Side-chain swaps in a nanobody modelled against a cyanobacterial PIN domain

The target was a PIN domain-containing protein from Cyanophyceae, possibly just one domain of the full protein. The site was a mostly helical surface with adjoining loops, where hydrophobic side chains lay among charged and polar ones. All structures and binding outcomes here came from computer prediction, and none was measured.

Target sequence: MRRVFADTGYWVALLNPKDELHQKARDISKQMDSLYIFTSEMVLAEVLNDFSKRGAFFRQAAIELIESLYNHPNVTVIQQPDYRVWVKQP

Starting nanobody, 117 residues: EVQLVESGGGLVQPGGSLRLSCVGSGRNYIIYNAGWYRQAPGQEPEFLARITLDGGTNYADSVKGRFTISRDLAKSTVYLQMDYLKPEDTAVYYCNAEFLLGDENAWGQGTQVTVSS

Modelled complex:
């Protein structure tokens, strides 16, 4: 099973049917049960910030997507490093 | 596995209203596109309404102005509000949904709507 990283552009294209790359993103999402998908908390935060600017409907869609990704068996959300550990160590 | 469950059908007088619901369950995936269809005995299936992820709607001419499709993303639910019902609206009503994540397309079991005096 192939491993892929999904960036902000992919998720934005997926959620917005008017995005120029929407159909390409949708075609990839149809293969989701046969892929191992990696993304990051920073990517998902960027997605939420972008769609929050587009109104309540798109903000809610982004929230639902993010929750679905944390629960999806083929998706791994990479956590940000804890910068407090290396920056603030005594 | 994903499932769709229709509800809200029943017996109603001509001119009355019903609201059908179609709830997605199983894995917690967003409904990408959804639609309502109906089939009366001895008839071909008929498309009624479709709603897309961004809220765009499309209706068959036979129901435009009387039926309204809508959705609630947080509840994974699609609705069909049916107003000014006529005896010719009598049929089994089915919902269909295409999910955003994965190549899954599901149908509900159907709910009977009967419009008669």
């Amino acid at each position: 099973m192939r491993r892929v990283f999904a960036d902000t552009g992919y998720w934005v294209a997926l959620l917005n049917p008017k995005d120029e790359l929407h159909q390409k993103a949708r075609d990839i999402s149809k293969q989701m049960d046969s892929l191992y998908i990696f993304t990051s908390e920073m990517v998902l935060a960027e997605v939420l910030n972008d769609f929050s600017k587009r109104g309540a409907f798109f903000r809610q869609a982004a929230i639902e997507l993010i929750e679905s990704l944390y629960n999806h068996p083929n998706v791994t959300v990479i956590q940000q490093p804890d910068y407090r550990v290396w920056v603030k160590q005594p | 596995e994903v499932q769709l469950v229709e509800s809200g059908g029943g017996l109603v007088q001509p001119g009355g209203s019903l609201r059908l619901s179609c709830v997605g369950s199983g894995r917690n995936y967003i409904i990408y596109n959804a639609g309502w269809y109906r089939q009366a005995p001895g008839q071909e299936p008929e498309f009624l309404a479709r709603i897309t992820l961004d809220g765009g709607t499309n209706y068959a001419d036979s129901v435009k102005g009387r039926f309204t499709i809508s959705r609630d993303l947080a509840k994974s639910t699609v609705y069909l509000q049916m107003d000014y019902l006529k005896p010719e609206d009598t049929a089994v009503y089915y919902c269909n949904a295409e999910f955003l994540l994965g190549d899954e397309n599901a149908w509900g079991q159907g709910t009977q709507v009967t419009v008669s005096s």

Numbering runs sequentially along each chain, with no antibody scheme. In the starting model, the binder's CDR1 lay against target H22, R26, E64, L65, S68 and H72. CDR2 touched target L15 and P17, and framework L73 rested on target F57 and A61. CDR3 hydrogen-bonded to target R26 and S29 and reached L14, K30, M32, L65 and H72. Every swap below was on the binder, and each trial was compared with the parent sequence, meaning the best design up to that point.

In trial 1, R27S+D54N was predicted to disfavor binding. In CDR1, R27 had no steady contact and serine only grazed target N71, while in CDR2 asparagine sat on target P17 as aspartate had. Binder N28 traded its backbone hydrogen bond to target S68 for contact with H72, which binder Y29 left. That rearrangement may have been the cost, but neither swap could be blamed individually.

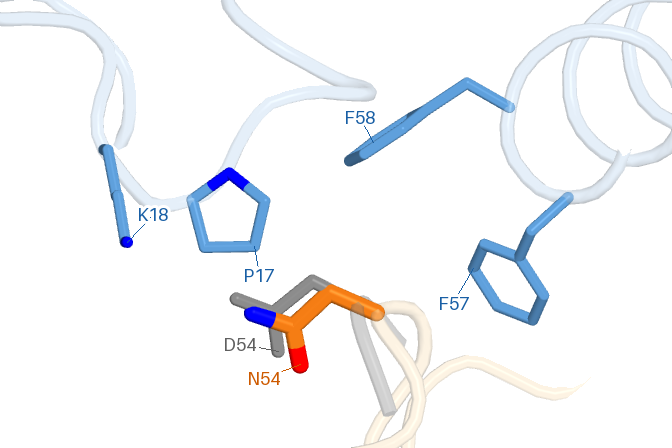
D54N near target P17, K18, F57 and F58, with the old side chain gray, the new one orange and target residues blue. Here and below, any dashes link polar atoms that lie close in one sampled model; the text follows the consensus of the predictions, so the two can differ.

The L101T variant in trial 2 lost a great deal of predicted affinity. This CDR3 leucine had nestled against target M32, L65 and H72, and with threonine the complex could not be modelled confidently. A shorter, polar side chain presumably could not fill that largely hydrophobic patch.

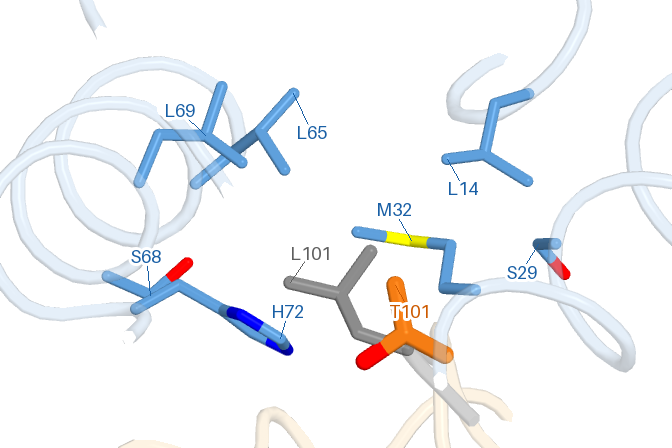
L101T with target M32, L65, L69 and H72.

In trial 3, Y32D+G102I was expected to impair binding. The CDR1 tyrosine had hydrogen-bonded to target H22 and lain against H22 and R26, while the CDR3 glycine had made a backbone-to-backbone hydrogen bond with target S29. The variant had no reliable placement, so the two effects could not be separated.

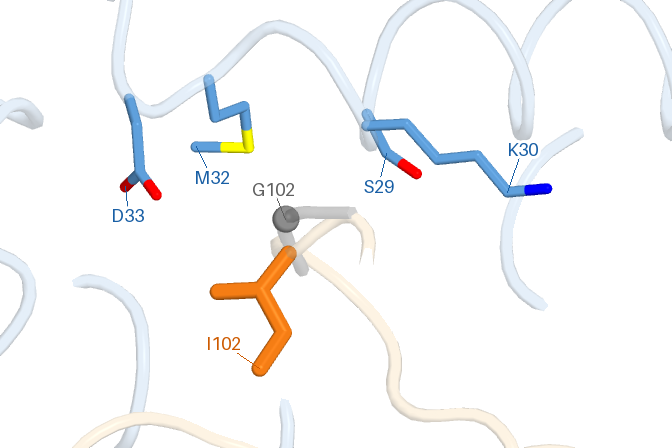
G102I with target S29, K30, M32 and D33.

Applied to the parent sequence in trial 4, G55A favored binding in the model. The CDR2 glycine had only brushed target F57, whereas alanine packed against it. The added methyl group probably supplied nonpolar surface for the aromatic ring to rest on. G55A was carried forward.

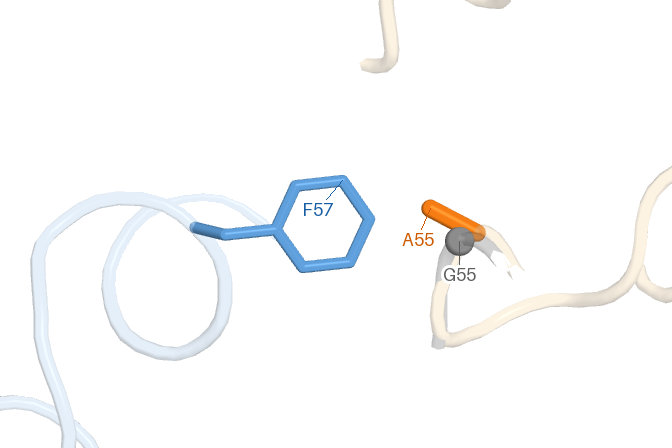
G55A beside target F57.

Trial 5's I30S+Y32S variant suffered a large drop in computed affinity. In CDR1, I30 had covered target E64 and L65, and Y32 had engaged target H22 and R26. No dependable complex emerged with the serines, which were likely too small to cover either surface.

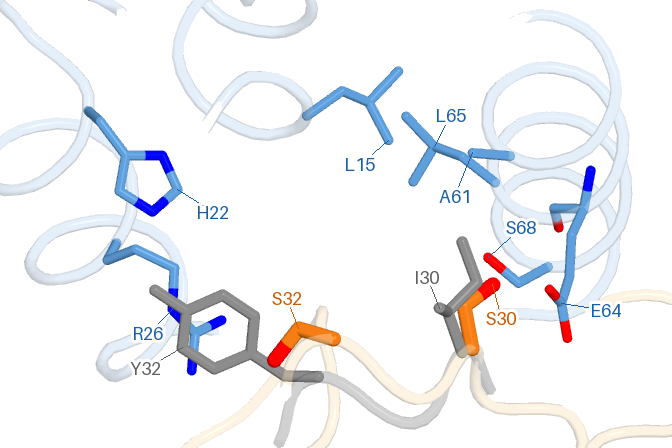
I30S and Y32S with target H22, R26, E64 and L65.

G102I alone, in trial 6, probably impaired binding, going by the prediction. Isoleucine reached target D33 but gave up the glycine's backbone hydrogen bonds to target R26 and S29. In this parent sequence, the new contact apparently did not repay that loss.

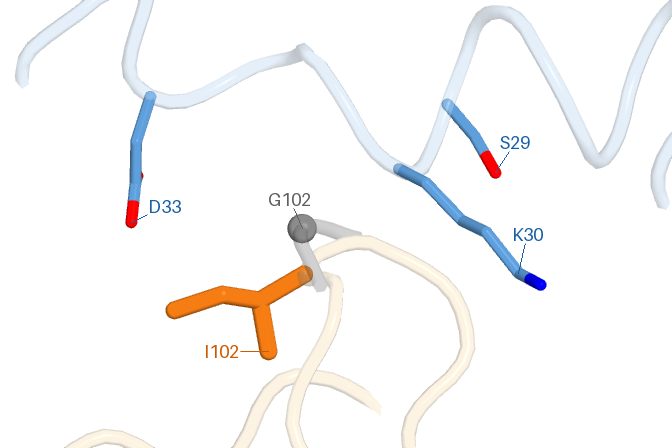
G102I with target S29, K30 and D33.

In trial 7, E98R+F99W+D103P strongly disfavored modelled binding. Within CDR3, E98 had formed a salt bridge with target R26, the backbone of F99 had bonded to the same arginine, and D103 had lain against target K30. The variant could not be placed with confidence. Charge repulsion from R26, a bulkier ring or a proline-constrained backbone could each have contributed.

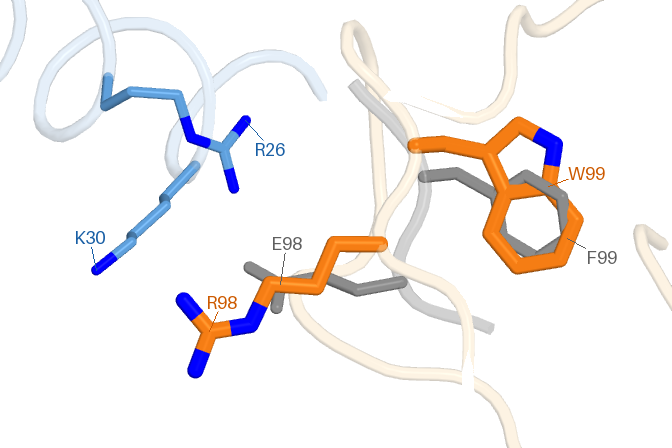
E98R and F99W with target R26 and K30.

The Y32N variant in trial 8 lost predicted affinity. Asparagine scarcely reached target R26 and kept neither the hydrogen bond nor the packing with target H22. This single swap suggested that polarity was not enough here, and that tyrosine's reach and flat ring mattered.

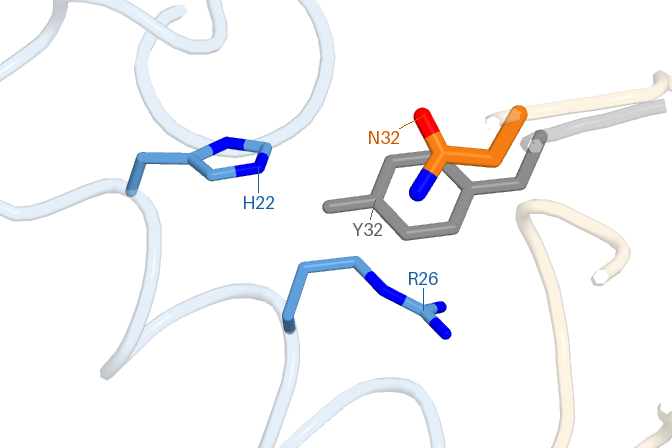
Y32N with target H22 and R26.

In trial 9, I30M+G56D was predicted to improve binding. The longer, more flexible methionine kept target E64 and L65 and also reached L15 and A61. In CDR2, G56 had no steady partner, but aspartate formed a salt bridge with target K18. Elsewhere, binder Y29 gained target P73 and binder L101 gained target S68, although binder E104 came near the like-charged target D33. Either swap might have driven the gain, and both were kept.

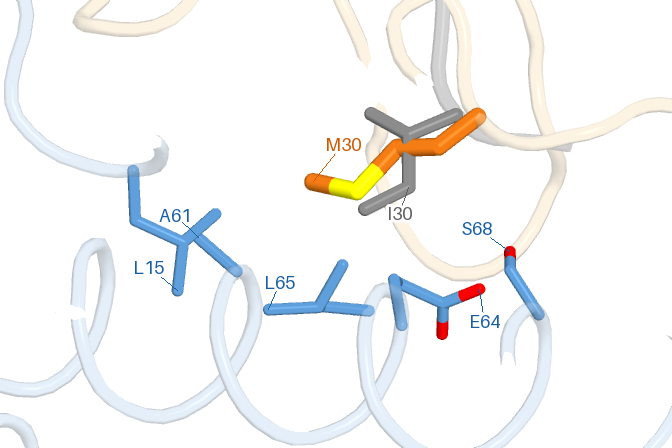
I30M with target L15, A61, E64 and L65.

Applied alone in trial 10, D54N disfavored binding in the model. By now binder D54 lay against target P17 and F58 and formed its own salt bridge with K18. Asparagine retained only the P17 contact. Since the two side chains are nearly the same size, the missing charge was the likeliest cause.

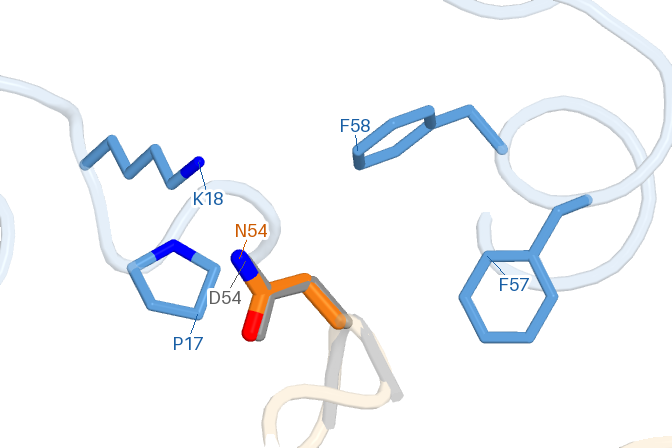
D54N with target P17, K18, F57 and F58.

The N28Q+G102I+E104V variant in trial 11 gained computed affinity. In CDR1, N28 had been just skimming target S68, while the longer glutamine settled on target N71 and H72. I102 again exchanged backbone hydrogen bonds for contact with target D33. V104 had no steady partner but removed the negative charge near that aspartate. Binder R27 gained a salt bridge to target E64 and a backbone hydrogen bond to S68, and binder L101 left target S68 while gaining a backbone bond to H72.

All three swaps entered the parent sequence. G102I had been unfavorable alone, so either its companions outweighed it or the changed surroundings suited it better.

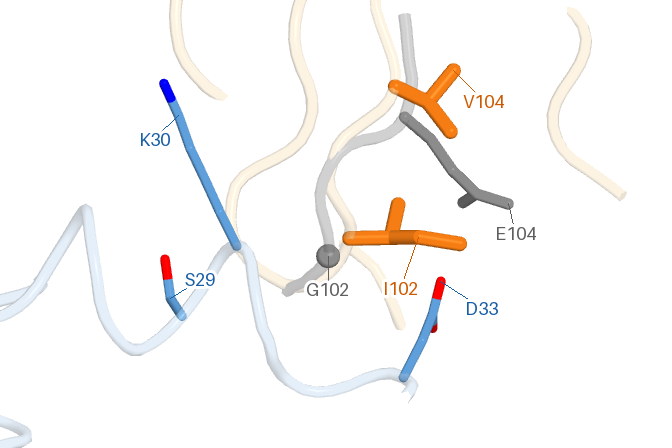
G102I and E104V with target S29, K30 and D33.

In trial 12, Q28R+Y29Q+Y32Q was expected to impair binding severely. R28 kept target N71 but lost H72, and Q29 gave up the tyrosine's contacts with target H72 and P73. Q32 hydrogen-bonded to target H22 and R26 but no longer packed against H22. Binder R27 also lost its bonds to target E64 and S68, and binder I102 left target D33. Polar contacts at position 32 apparently could not offset this wider loosening.

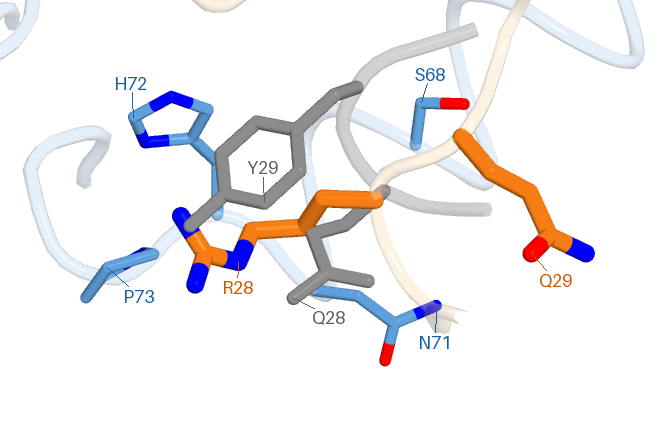
Q28R and Y29Q with target S68, N71, H72 and P73.

Applied to the parent sequence in trial 13, D54V was predicted to disfavor binding. Valine preserved the packing on target P17 and F58, but the salt bridge to K18 disappeared, as did the one from binder D56. Together with D54N, this pointed to a need for negative charge beyond simply filling the space.

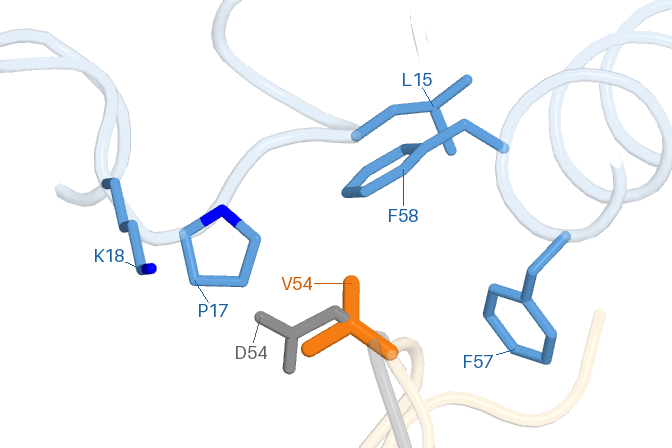
D54V with target P17, K18 and F58.

The N58T+F99Y variant in trial 14 roughly kept its predicted affinity. Position 58 in CDR2 had no steady target contact with either residue. Position 99 bonded to target R26 through its backbone, which tyrosine did equally well, so the interface was likely indifferent to the added hydroxyl. Neither swap was carried forward.

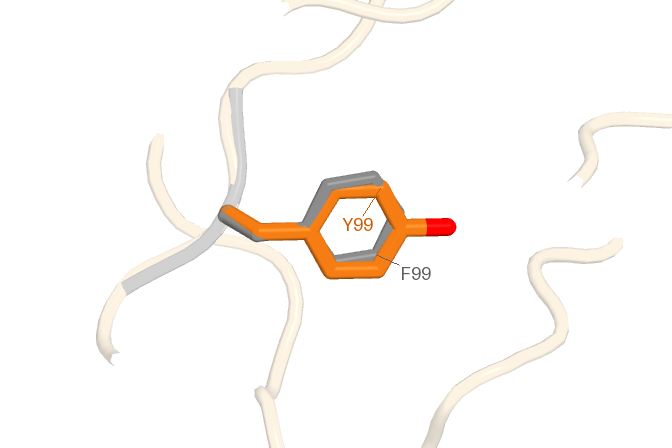
F99Y, with no target residue near enough to be drawn.

In trial 15, D54L+A55S+L101N impaired modelled binding heavily, and no trustworthy complex remained to inspect. The swaps removed the charge facing target K18, made the contact with target F57 polar, and replaced the leucine that by then lay against target M32, L65, L69 and H72. The result agreed with the earlier single swaps at 54 and 101 but could not be divided among the three.

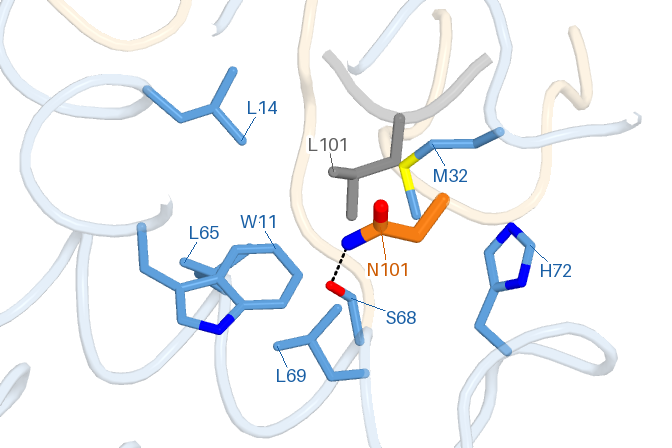
L101N with target M32, L65, L69 and H72.

Applied alone in trial 16, Q28Y disfavored computed binding. Tyrosine lay against target S68 and N71, where glutamine had touched N71 and H72. Binder R27 lost its salt bridge to target E64, and binder Y29 slipped off target P73. The bulky ring may have nudged its CDR1 neighbors out of place.

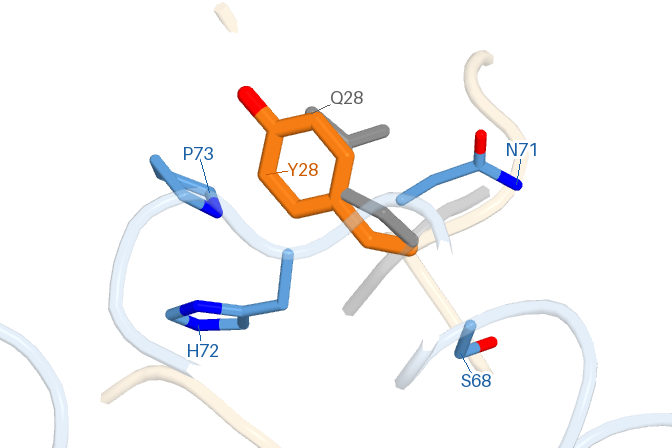
Q28Y with target S68, N71, H72 and P73.

Trial 17's Q28Y+Y32T+D54S variant lost much of its predicted affinity. Y28 touched only target N71, T32 made no steady contact, and S54 stayed on target P17 and F58 without bridging to K18. Binder R27 lost its bonds to target E64 and S68, and binder F99 its backbone bond to target R26. Binder L101 newly reached target W11, apparently too little to offset losses in all three loops.

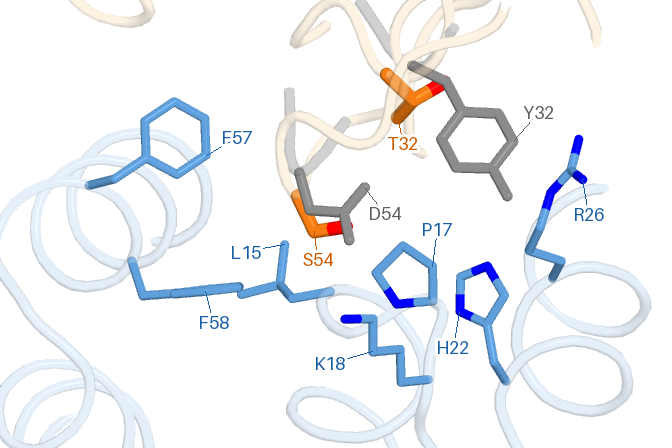
D54S and Y32T with target P17, K18, H22, R26 and F58.

In trial 18, Y32D+D56R+D103N was expected to impair binding. D32 formed a salt bridge with target R26 but abandoned H22. R56 put a positive charge where aspartate had paired with target K18 and only grazed P17, while N103 still rested on target K30. Binder L53 left target L15, binder D54 lost K18, and binder F99 lost its bond to R26. The new ion pair seemingly did not cover those losses.

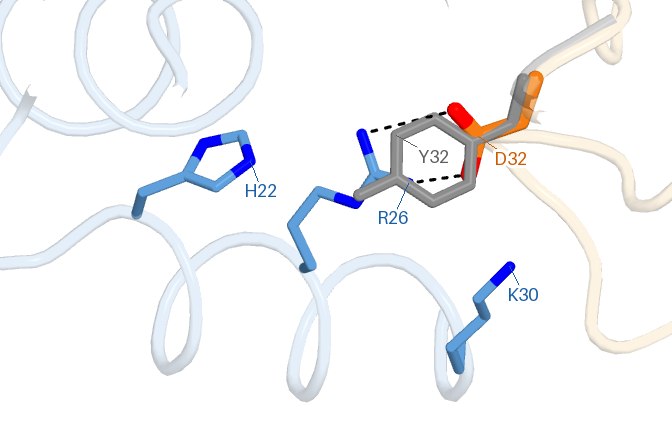
Y32D with target H22, R26 and K30.

Applied to the parent sequence in trial 19, M30A+L101G+I102N strongly disfavored binding in the model. Binder M30 and L101 had both packed against target L65, and binder I102 against target D33. The variant gave no credible complex, plausibly because so much hydrophobic surface was removed at once.

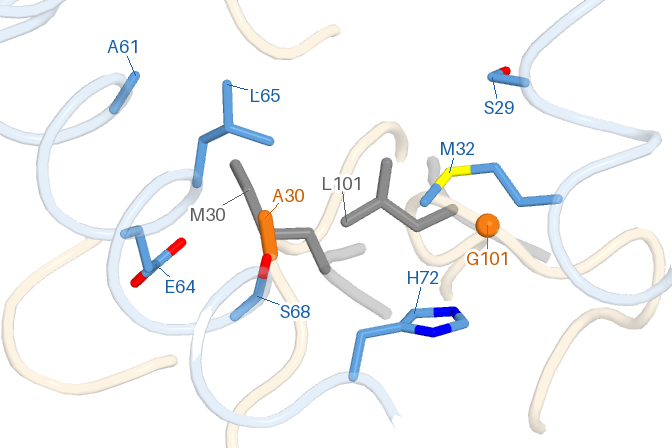
L101G and M30A with target M32, E64, L65 and H72.

The best design overall was the one from trial 11, carrying N28Q+I30M+G55A+G56D+G102I+E104V. It was predicted to bind far better than the start, with a confidently modelled interface.

Final sequence: EVQLVESGGGLVQPGGSLRLSCVGSGRQYMIYNAGWYRQAPGQEPEFLARITLDADTNYADSVKGRFTISRDLAKSTVYLQMDYLKPEDTAVYYCNAEFLLIDVNAWGQGTQVTVSS

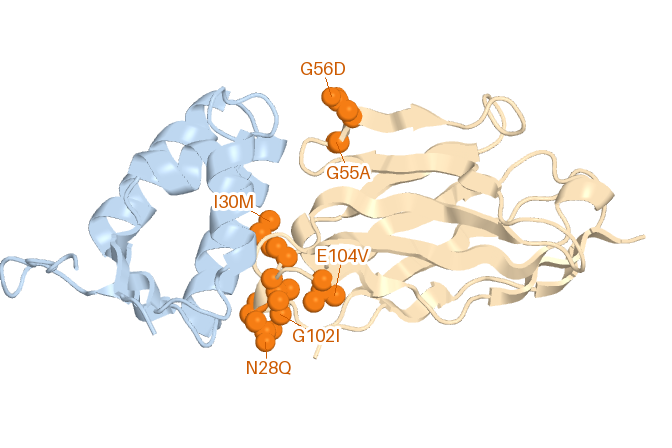
The final complex, with the target pale blue, the binder pale orange and side chains that differ from the start as orange spheres.

For this target, the predictions favored substantial hydrophobic side chains around its L65: leucine at binder 101, also touching target M32, L69 and H72, and methionine or isoleucine at binder 30. They favored tyrosine at binder 32 against target H22 and R26, and aspartate at binder 54 facing target K18, with a second aspartate at 56 supported only as part of a pair of swaps. Alanine at binder 55 suited target F57 better than glycine, alongside framework R71 and L73. Glutamine at binder 28 was preferred to tyrosine beside target N71 and H72. The best model also used binder R27 and E98 to pair with target E64 and R26, binder Y29 on target H72 and P73, and CDR3 backbone bonds to target R26 and S29, though none of these was tested alone.

The predictions argued against small or polar replacements at binder 30, 32 and 101, against neutralizing 54, and, more tentatively, against positive charges facing target K18 or R26. Isoleucine at binder 102 was favored only in combination, while conservative changes at 58 and 99 made little predicted difference.